A phenylalanine on a β-strand lies amid the binding site of this aldehyde-activating protein from Alphaproteobacteria, with other aromatic, aliphatic and polar side chains around it.

Target sequence: MTHYKGSCHCGAVAFEIDGDIENVIECNCSICIRRGHKLWFVNKADMKFSTDEEALQGYQFGKKHITHRFCKTCGTPMFSDGAFEDYIKAGINLRCIEDLDLEALTCIQYDGASK

Starting minibinder, 65 residues: QSEAARRIMEAYRRMRREGRVGDVNDNLVFALLFLIEMNDVDVDDEEAEAMIEYLIEQVEELRRR

Structure prediction before any mutation:
């Protein structure tokens, strides 16, 4: 179990999380291809924010079960969250994790655009 | 909750009870639900099971590397 820190470009949004990064998702769906991120899905409750929740803004579309959170100030996409049974799950944009070697990650490729 | 999400959750719960999910977990299934919503995908019961089987195969491929 490793301790990770994540933040947006300007620092207005910051969080910490303990875990093991595995089963990372790359997706070619419309929003993911525009953002170019690698996603790590966790329980939202495990993300410990040191910054005010008001620093984040949400974006929803479609059926609006998922909210895409980004920094109000710098626009950095941070994570997306939604309900899963009795929990809130989140997909973390791993580009926001400090000191992470993104090129060393092994990813599941998910072809959302063709399905 | 969309009909596609319902069918995927029903398939996942059934396969989990049967011990047929390998190393696929709740986080990966949420990733699938995320993708279904992002692409407005509709699925029937057979497609829902096939999508979970696809995740099982992908995790196994990662483990073989």
């Amino acid at each position: 179990m490793t301790h990770y820190k994540g933040s947006c470009h300007c620092g207005a949004v910051a969080f910490e999380i303990d875990g093991d990064i595995e089963n990372v998702i790359e997706c070619n769906c419309s929003i993911c291809i525009r953002r170019g991120h690698k996603l790590w899905f966790v329980n939202k409750a495990d993300m410990k924010f040191s910054t005010d929740e008001e620093a984040l803004q949400g974006y929803q579309f479609g059926k609006k079960h998922i909210t895409h959170r980004f920094c109000k100030t710098c626009g950095t996409p941070m994570f997306s969250d939604g309900a899963f049974e009795d929990y809130i799950k989140a997909g973390i944009n791993l580009r926001c994790i400090e000191d992470l070697d993104l090129e060393a990650l092994t990813c599941i490729q998910y072809d959302g655009a063709s399905k | 909750q969309s009909e596609a999400a319902r069918r995927i959750m029903e398939a996942y719960r059934r396969m989990r009870r049967e011990g047929r999910v390998g190393d696929v977990n709740d986080n990966l299934v949420f990733a699938l639900l995320f993708l279904i919503e992002m692409n407005d995908v509709d699925v029937d019961d057979e497609e829902a099971e096939a999508m979970i089987e696809y995740l099982i195969e992908q995790v196994e491929e990662l483990r073989r590397r």

That residue is target Phe41, and the second of the binder's three helices lies against it. All structures here are computed, and each change in binding is a model's estimate for that variant rather than a measurement. Each candidate is made from, and compared with, the best design so far, called the parent. Mutations always refer to the binder.

Candidate 1 is M9L/D26E. Binder Met9 touches target Phe84 and Glu85, while binder Asp26 rests on Phe84 near the like charge of Glu85. The pair is predicted to leave binding about the same. Leu9 touches only Glu85, and Glu26 stays close to that acid, so any repulsion probably persists.

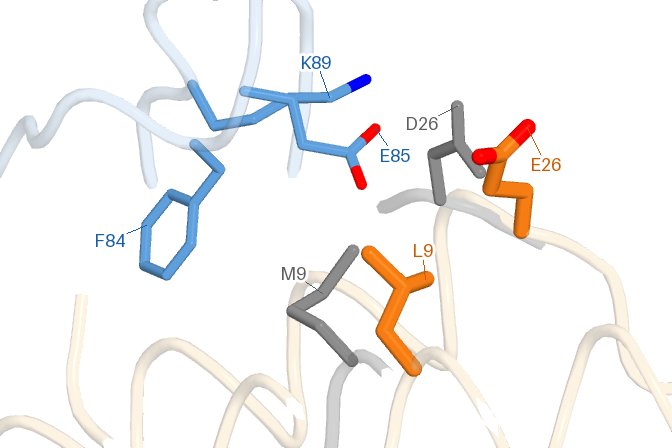
M9L/D26E beside target Phe84, Glu85 and Lys89, with old side chains in gray, new ones in orange and target residues in blue. Here and below, any dashes link polar atoms that lie close in one sampled model; the text counts only contacts that most of the models share.

Candidate 2, F34I/E37L, alters helix 2. Binder Phe34 contacts target Cys32, Leu39, Phe41, Ile66 and His68, and binder Glu37 hydrogen-bonds to target His65 and the backbone from Lys64 to Ile66. This candidate is predicted to bind more weakly. It cannot be placed reliably on the target, and the effects of the two mutations cannot be separated.

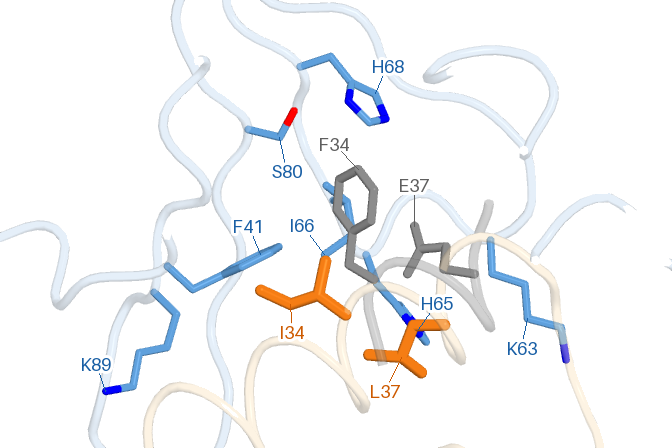
F34I/E37L with target Phe41, His65, Ile66 and His68.

In candidate 3, A31E replaces a helix 2 alanine that sits against target Ile25 and Phe41. The mutation is predicted to be harmful. The modelled arrangement is uncertain, but burying a carboxylate against two nonpolar side chains would plausibly cost hydration without supplying a partner for the charge.

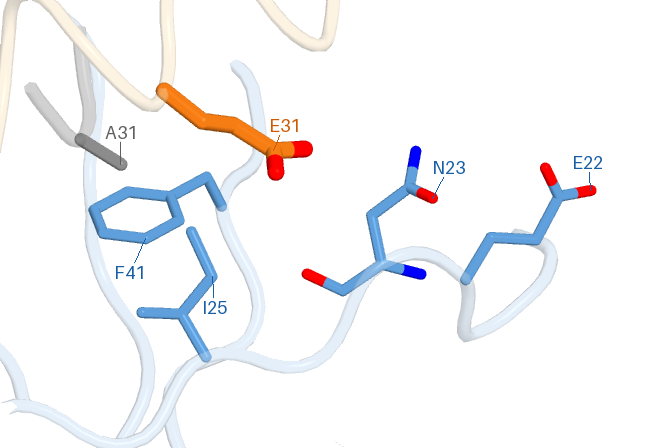
A31E with target Ile25 and Phe41.

Candidate 4 carries N39F/Q58H. Binder Asn39, at the end of helix 2, touches target Cys29 and Gly112, and binder Gln58 in helix 3 touches target Ile108. Together the mutations are predicted to diminish binding. Phe39 additionally reaches target Cys27, Tyr110 and Lys115, but His58 has no stable partner, and the binder shifts, taking its Met9 off target Phe84 and Glu85. These losses may outweigh the local gain.

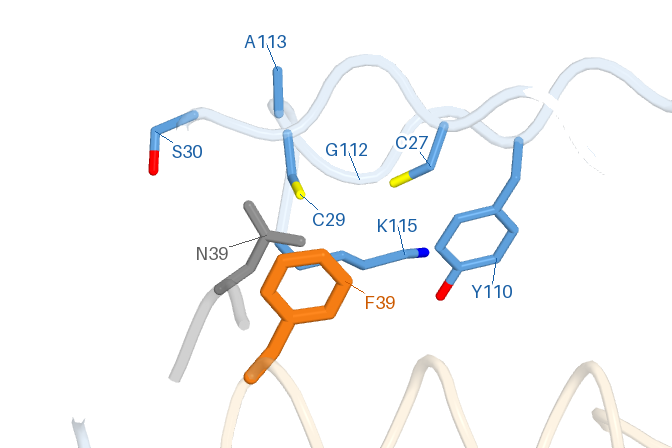
N39F with target Cys27, Cys29, Tyr110 and Lys115.

Candidate 5, A31W, changes the alanine facing target Ile25 and Phe41. It is predicted to be harmless, though no improvement. Trp31 keeps both contacts and extends to target Tyr110, suggesting that glutamate's difficulty here is charge rather than size.

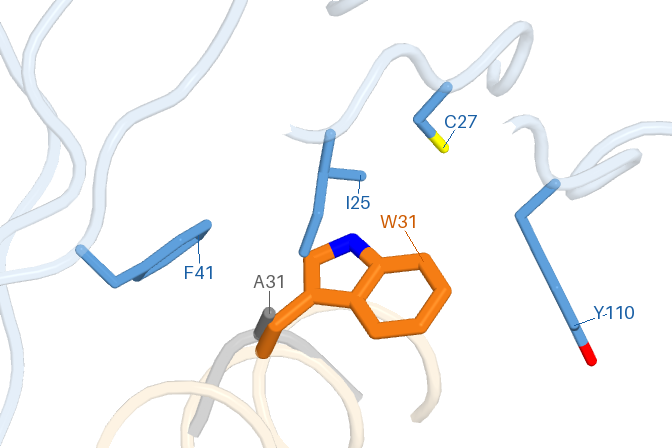
A31W with target Ile25, Phe41 and Tyr110.

Candidate 6 is L28R/F34V. Binder Leu28, early in helix 2, touches target Asn23, and binder Phe34 occupies the patch around target Phe41 and Ile66. Weaker binding is predicted, with no dependable placement of the binder. Loss of the Phe34 ring, shared with candidate 2, is a possible cause, although neither candidate isolates it.

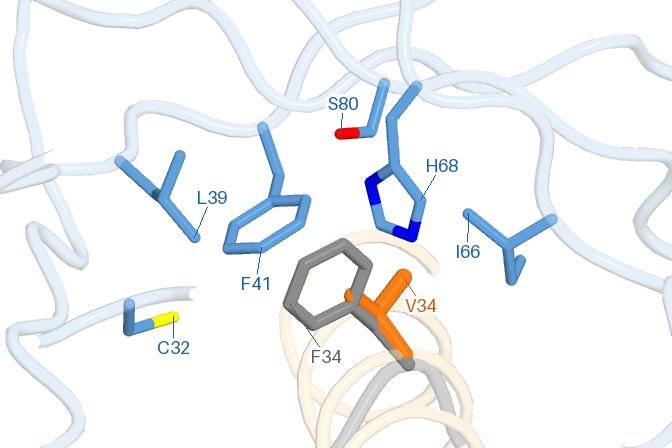
F34V with target Leu39, Phe41, Ile66 and His68.

In candidate 7, L28H/A31V changes the leucine on target Asn23 and the alanine on target Ile25 and Phe41. Predicted binding is essentially unchanged. His28 only grazes Asn23, while Val31 retains both partners as the binder shifts. Position 31 again seems to accept a larger nonpolar group.

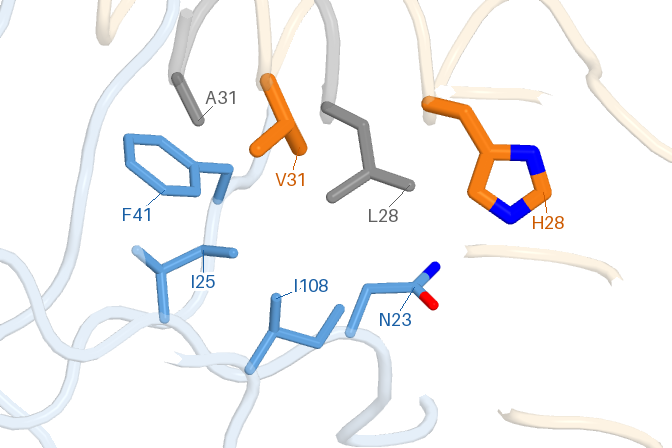
L28H/A31V with target Asn23, Ile25 and Phe41.

Candidate 8, E37F, replaces the glutamate hydrogen-bonded to the target loop from Lys64 to Ile66. It is predicted to bind about as tightly as the parent. The binder moves, and its Phe37 lies against target His65, Ile66 and Phe84. Nonpolar contact may compensate for the lost hydrogen bonds.

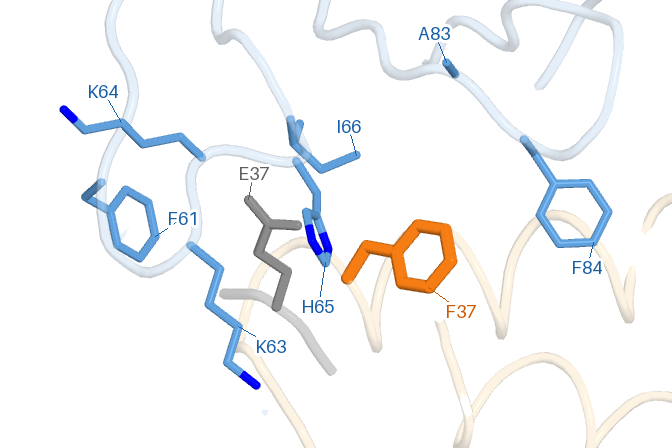
E37F with target His65, Ile66 and Phe84.

Candidate 9 introduces L35F at a helix 2 leucine touching target Cys27 and Tyr110. The mutation is predicted to be neutral. The ring keeps those partners and adds target Asp111 and Gly112, so it apparently finds room without gaining much from the extra surface.

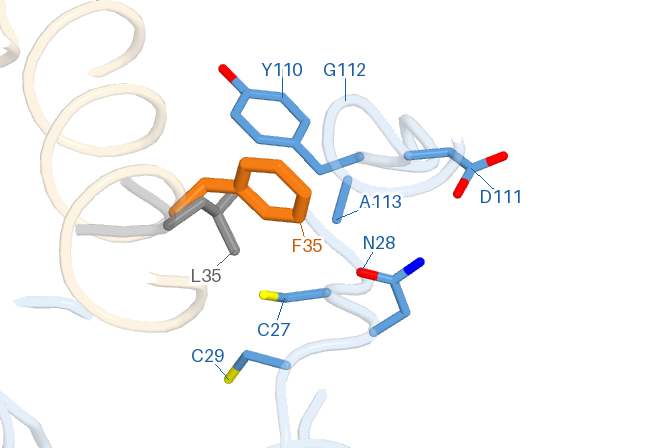
L35F with target Cys27, Tyr110, Asp111 and Gly112.

In candidate 10, S2F replaces a serine near the binder's amino terminus that touches target Lys63. Little change in binding is predicted. Phe2 merely brushes target Lys63 and His65, probably burying too little of its ring to matter.

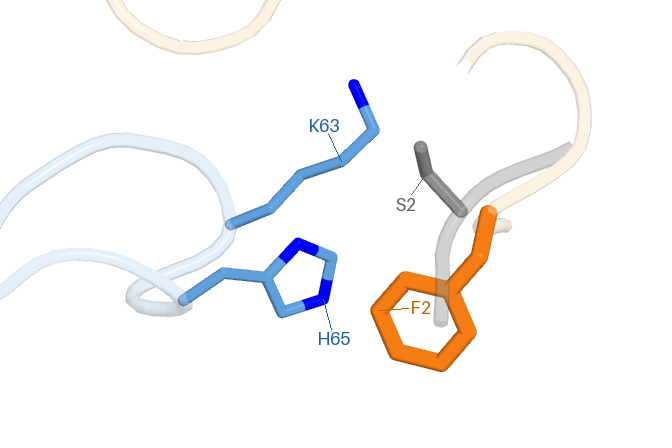
S2F with target Lys63 and His65.

Candidate 11, R16N, alters a helix 1 arginine with no persistent target contact. It is predicted to make no appreciable difference. Asn16 also lacks a partner, as expected for a position outside the interface. Binder Asp26 no longer sits close to target Glu85, without evident benefit. The starting design is still the parent.

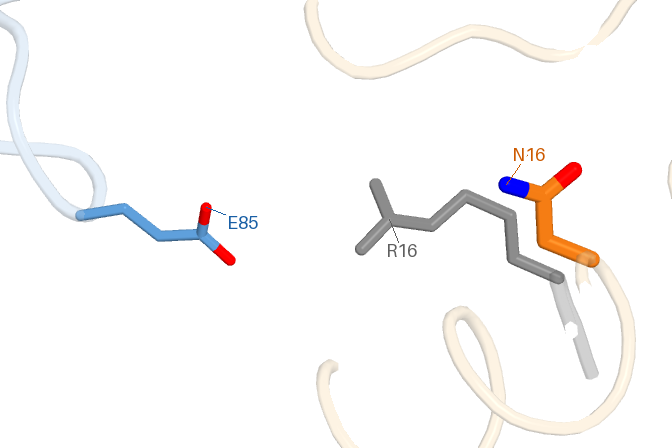
R16N with target Glu85.

Candidate 12 is E37A, at the glutamate that lies on target His65 and Ile66 and hydrogen-bonds to their loop. It is predicted to bind far more tightly and becomes the parent. Ala37 rests on target Ile66 and Phe84, and the binder repositions. Its Asn25 and Asn27 gain hydrogen bonds to target Asn23 and its Leu28 reaches target Ile108, while its Ser2 and Met9 lose their contacts. Since phenylalanine also removes the charge but brings no gain, the small size of alanine probably lets helix 2 settle into a better fit.

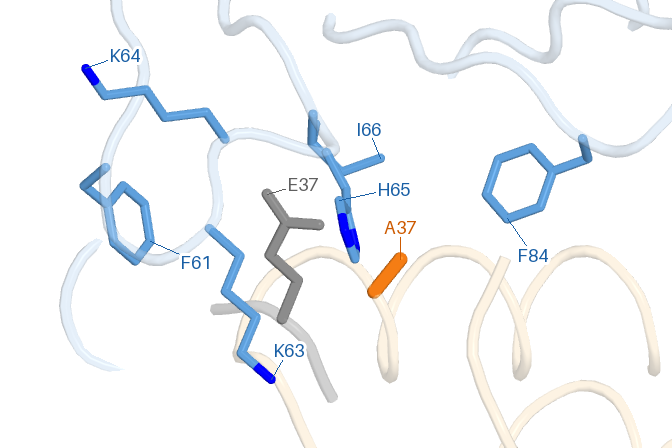
E37A with target His65, Ile66 and Phe84.

Candidate 13 applies L35F to this parent, where binder Leu35 contacts target Ile25, Cys27, Phe41 and Tyr110. The mutation is predicted to diminish binding sharply. Phe35 adds target Leu39, but the binder shifts, losing both hydrogen bonds to target Asn23 and the contact between its Leu28 and target Ile108. A ring tolerated in the starting arrangement appears too bulky for the new one.

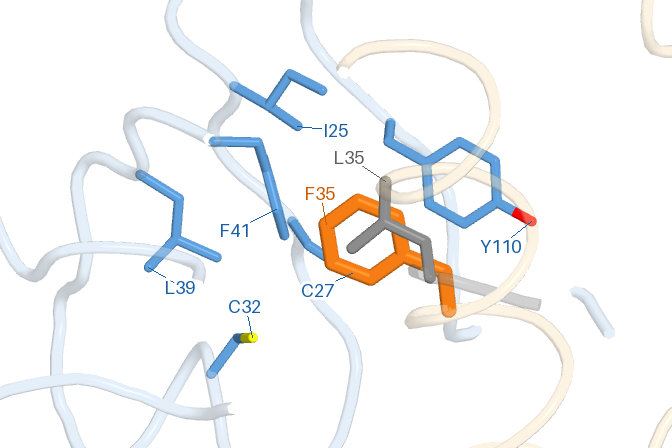
L35F with target Ile25, Leu39, Phe41 and Tyr110.

In candidate 14, D40Y replaces an aspartate in the loop after helix 2 that touches target Lys63 and hydrogen-bonds to its backbone. Much weaker binding is predicted. Tyr40 bonds instead to the backbone of target Phe61 and lies along Gly62 and Lys63. At the other end of the helix, binder Asn27 loses its hydrogen bonds to target Asn23 and the Phe41 backbone, suggesting that the change disturbs distant contacts.

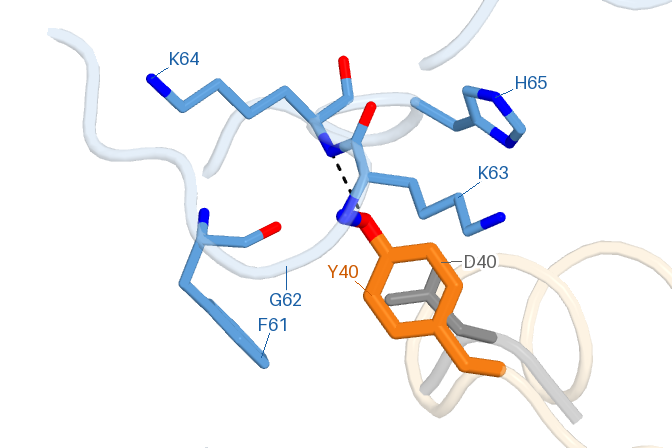
D40Y with target Phe61, Gly62 and Lys63.

Candidate 15 carries L62A/R65Q. Binder Leu62 in helix 3 touches target Ile108, and the binder's terminal Arg65 has no lasting partner. The pair is predicted to boost binding, and both join E37A in the parent. Ala62 still touches Ile108, and Gln65 remains free. Binder Leu28 gains target Ile25, while binder Tyr54 gains target Tyr110 and moves its hydrogen bond from the backbone of target Gln109 to that of Asp111. A smaller residue at 62 may let helix 3 sit better, but neither mutation is tested alone.

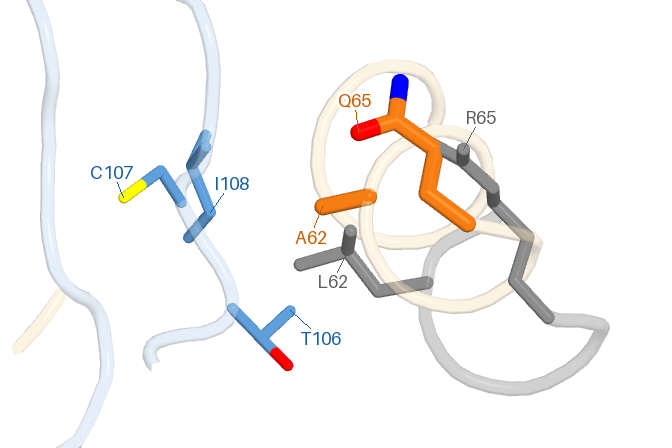
L62A/R65Q with target Thr106, Cys107 and Ile108.

Candidate 16, F34H, changes a ring now surrounded by target Phe41, Ile66, Ser80, Asp81, Phe84, Lys89 and Ala90. It is predicted to be very harmful. His34 keeps Phe41 and Ile66 and hydrogen-bonds to Ser80, but loses the other partners, and the binder's bonds to target Asn23 disappear. The smaller, more polar ring probably fills this pocket poorly.

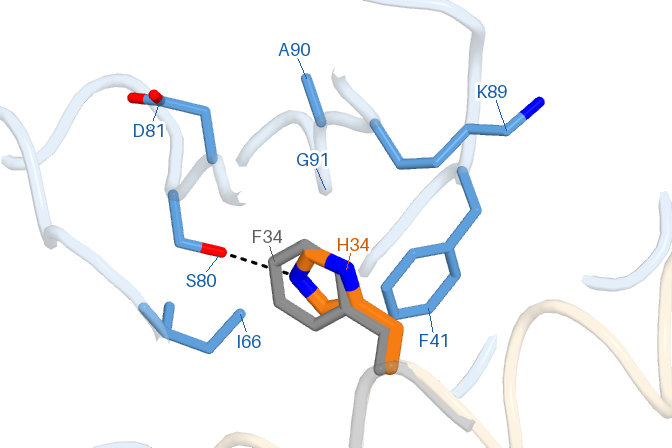
F34H with target Phe41, Ile66, Ser80 and Lys89.

In candidate 17, N25G replaces the asparagine just before helix 2 that hydrogen-bonds to target Asn23. This candidate is predicted to bind far more weakly. Gly25 holds no contact, binder Asn27 also lets go of Asn23, and binder Leu28 leaves target Ile25 and Ile108. The missing amide, perhaps with glycine's added flexibility, seems to loosen this end of the helix.

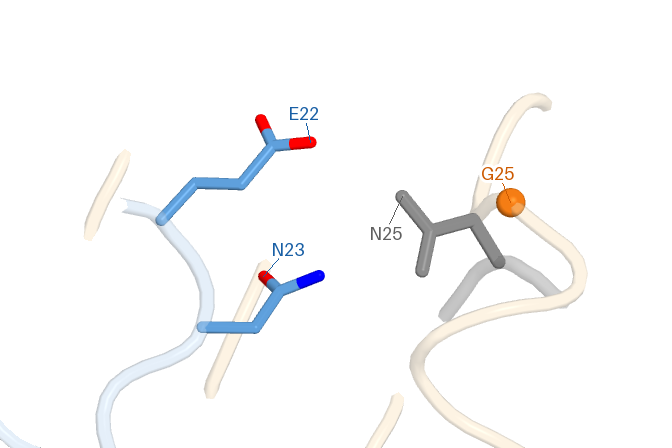
N25G with target Glu22 and Asn23.

Candidate 18 makes A31E in the current parent, where the alanine touches target Phe41. A large loss of binding is predicted. Glu31 contacts target Ile25 instead, and the binder loses its hydrogen bonds to target Asn23 and the Asp111 backbone. A new salt bridge from binder Arg13 to target Glu85 does not compensate. As in candidate 3, a charge seems ill suited to this nonpolar surface.

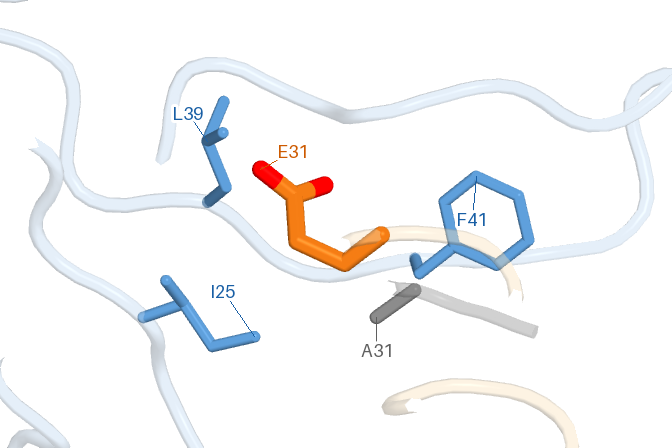
A31E with target Ile25, Leu39 and Phe41.

The best design overall is candidate 15, which carries E37A/L62A/R65Q. It is predicted to bind far more tightly than the starting design, and its interface is modelled with confidence.

Final sequence: QSEAARRIMEAYRRMRREGRVGDVNDNLVFALLFLIAMNDVDVDDEEAEAMIEYLIEQVEEARRQ

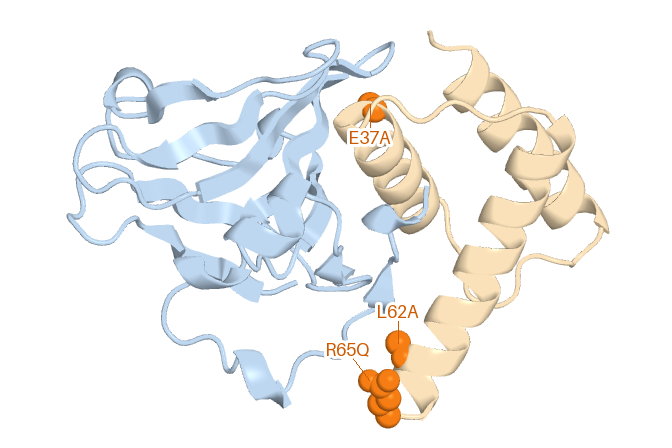
The final complex, with the target in pale blue, the binder in pale orange and the side chains of E37A/L62A/R65Q as orange spheres.

For this target, the predictions favor a helix that presents a closely fitted nonpolar face to target Ile25, Phe41, Ile66 and Phe84. On the binder, that means phenylalanine at 34, leucine at 35 and a small residue, alanine, at 37. Position 31 suits an uncharged, nonpolar side chain, although larger ones are tested only in the starting arrangement. Polar contacts appear to secure both ends of the helix: binder Asn25 and Asn27 with target Asn23, and binder Asp40 with the backbone of target Lys63. Helix 3 adds Tyr54 against target Tyr110, and its Ala62 is favored in combination with Gln65, whereas the mutations tried in helix 1 and near the amino terminus matter little.

The predictions disfavor glutamate at binder position 31, a smaller or more polar residue at 34, glycine at 25 and, once Ala37 is present, phenylalanine at 35 or tyrosine at 40. Extra contacts from a large side chain are not enough to improve predicted binding, and a mutation that is harmless in one parent needs testing again after the binder has moved.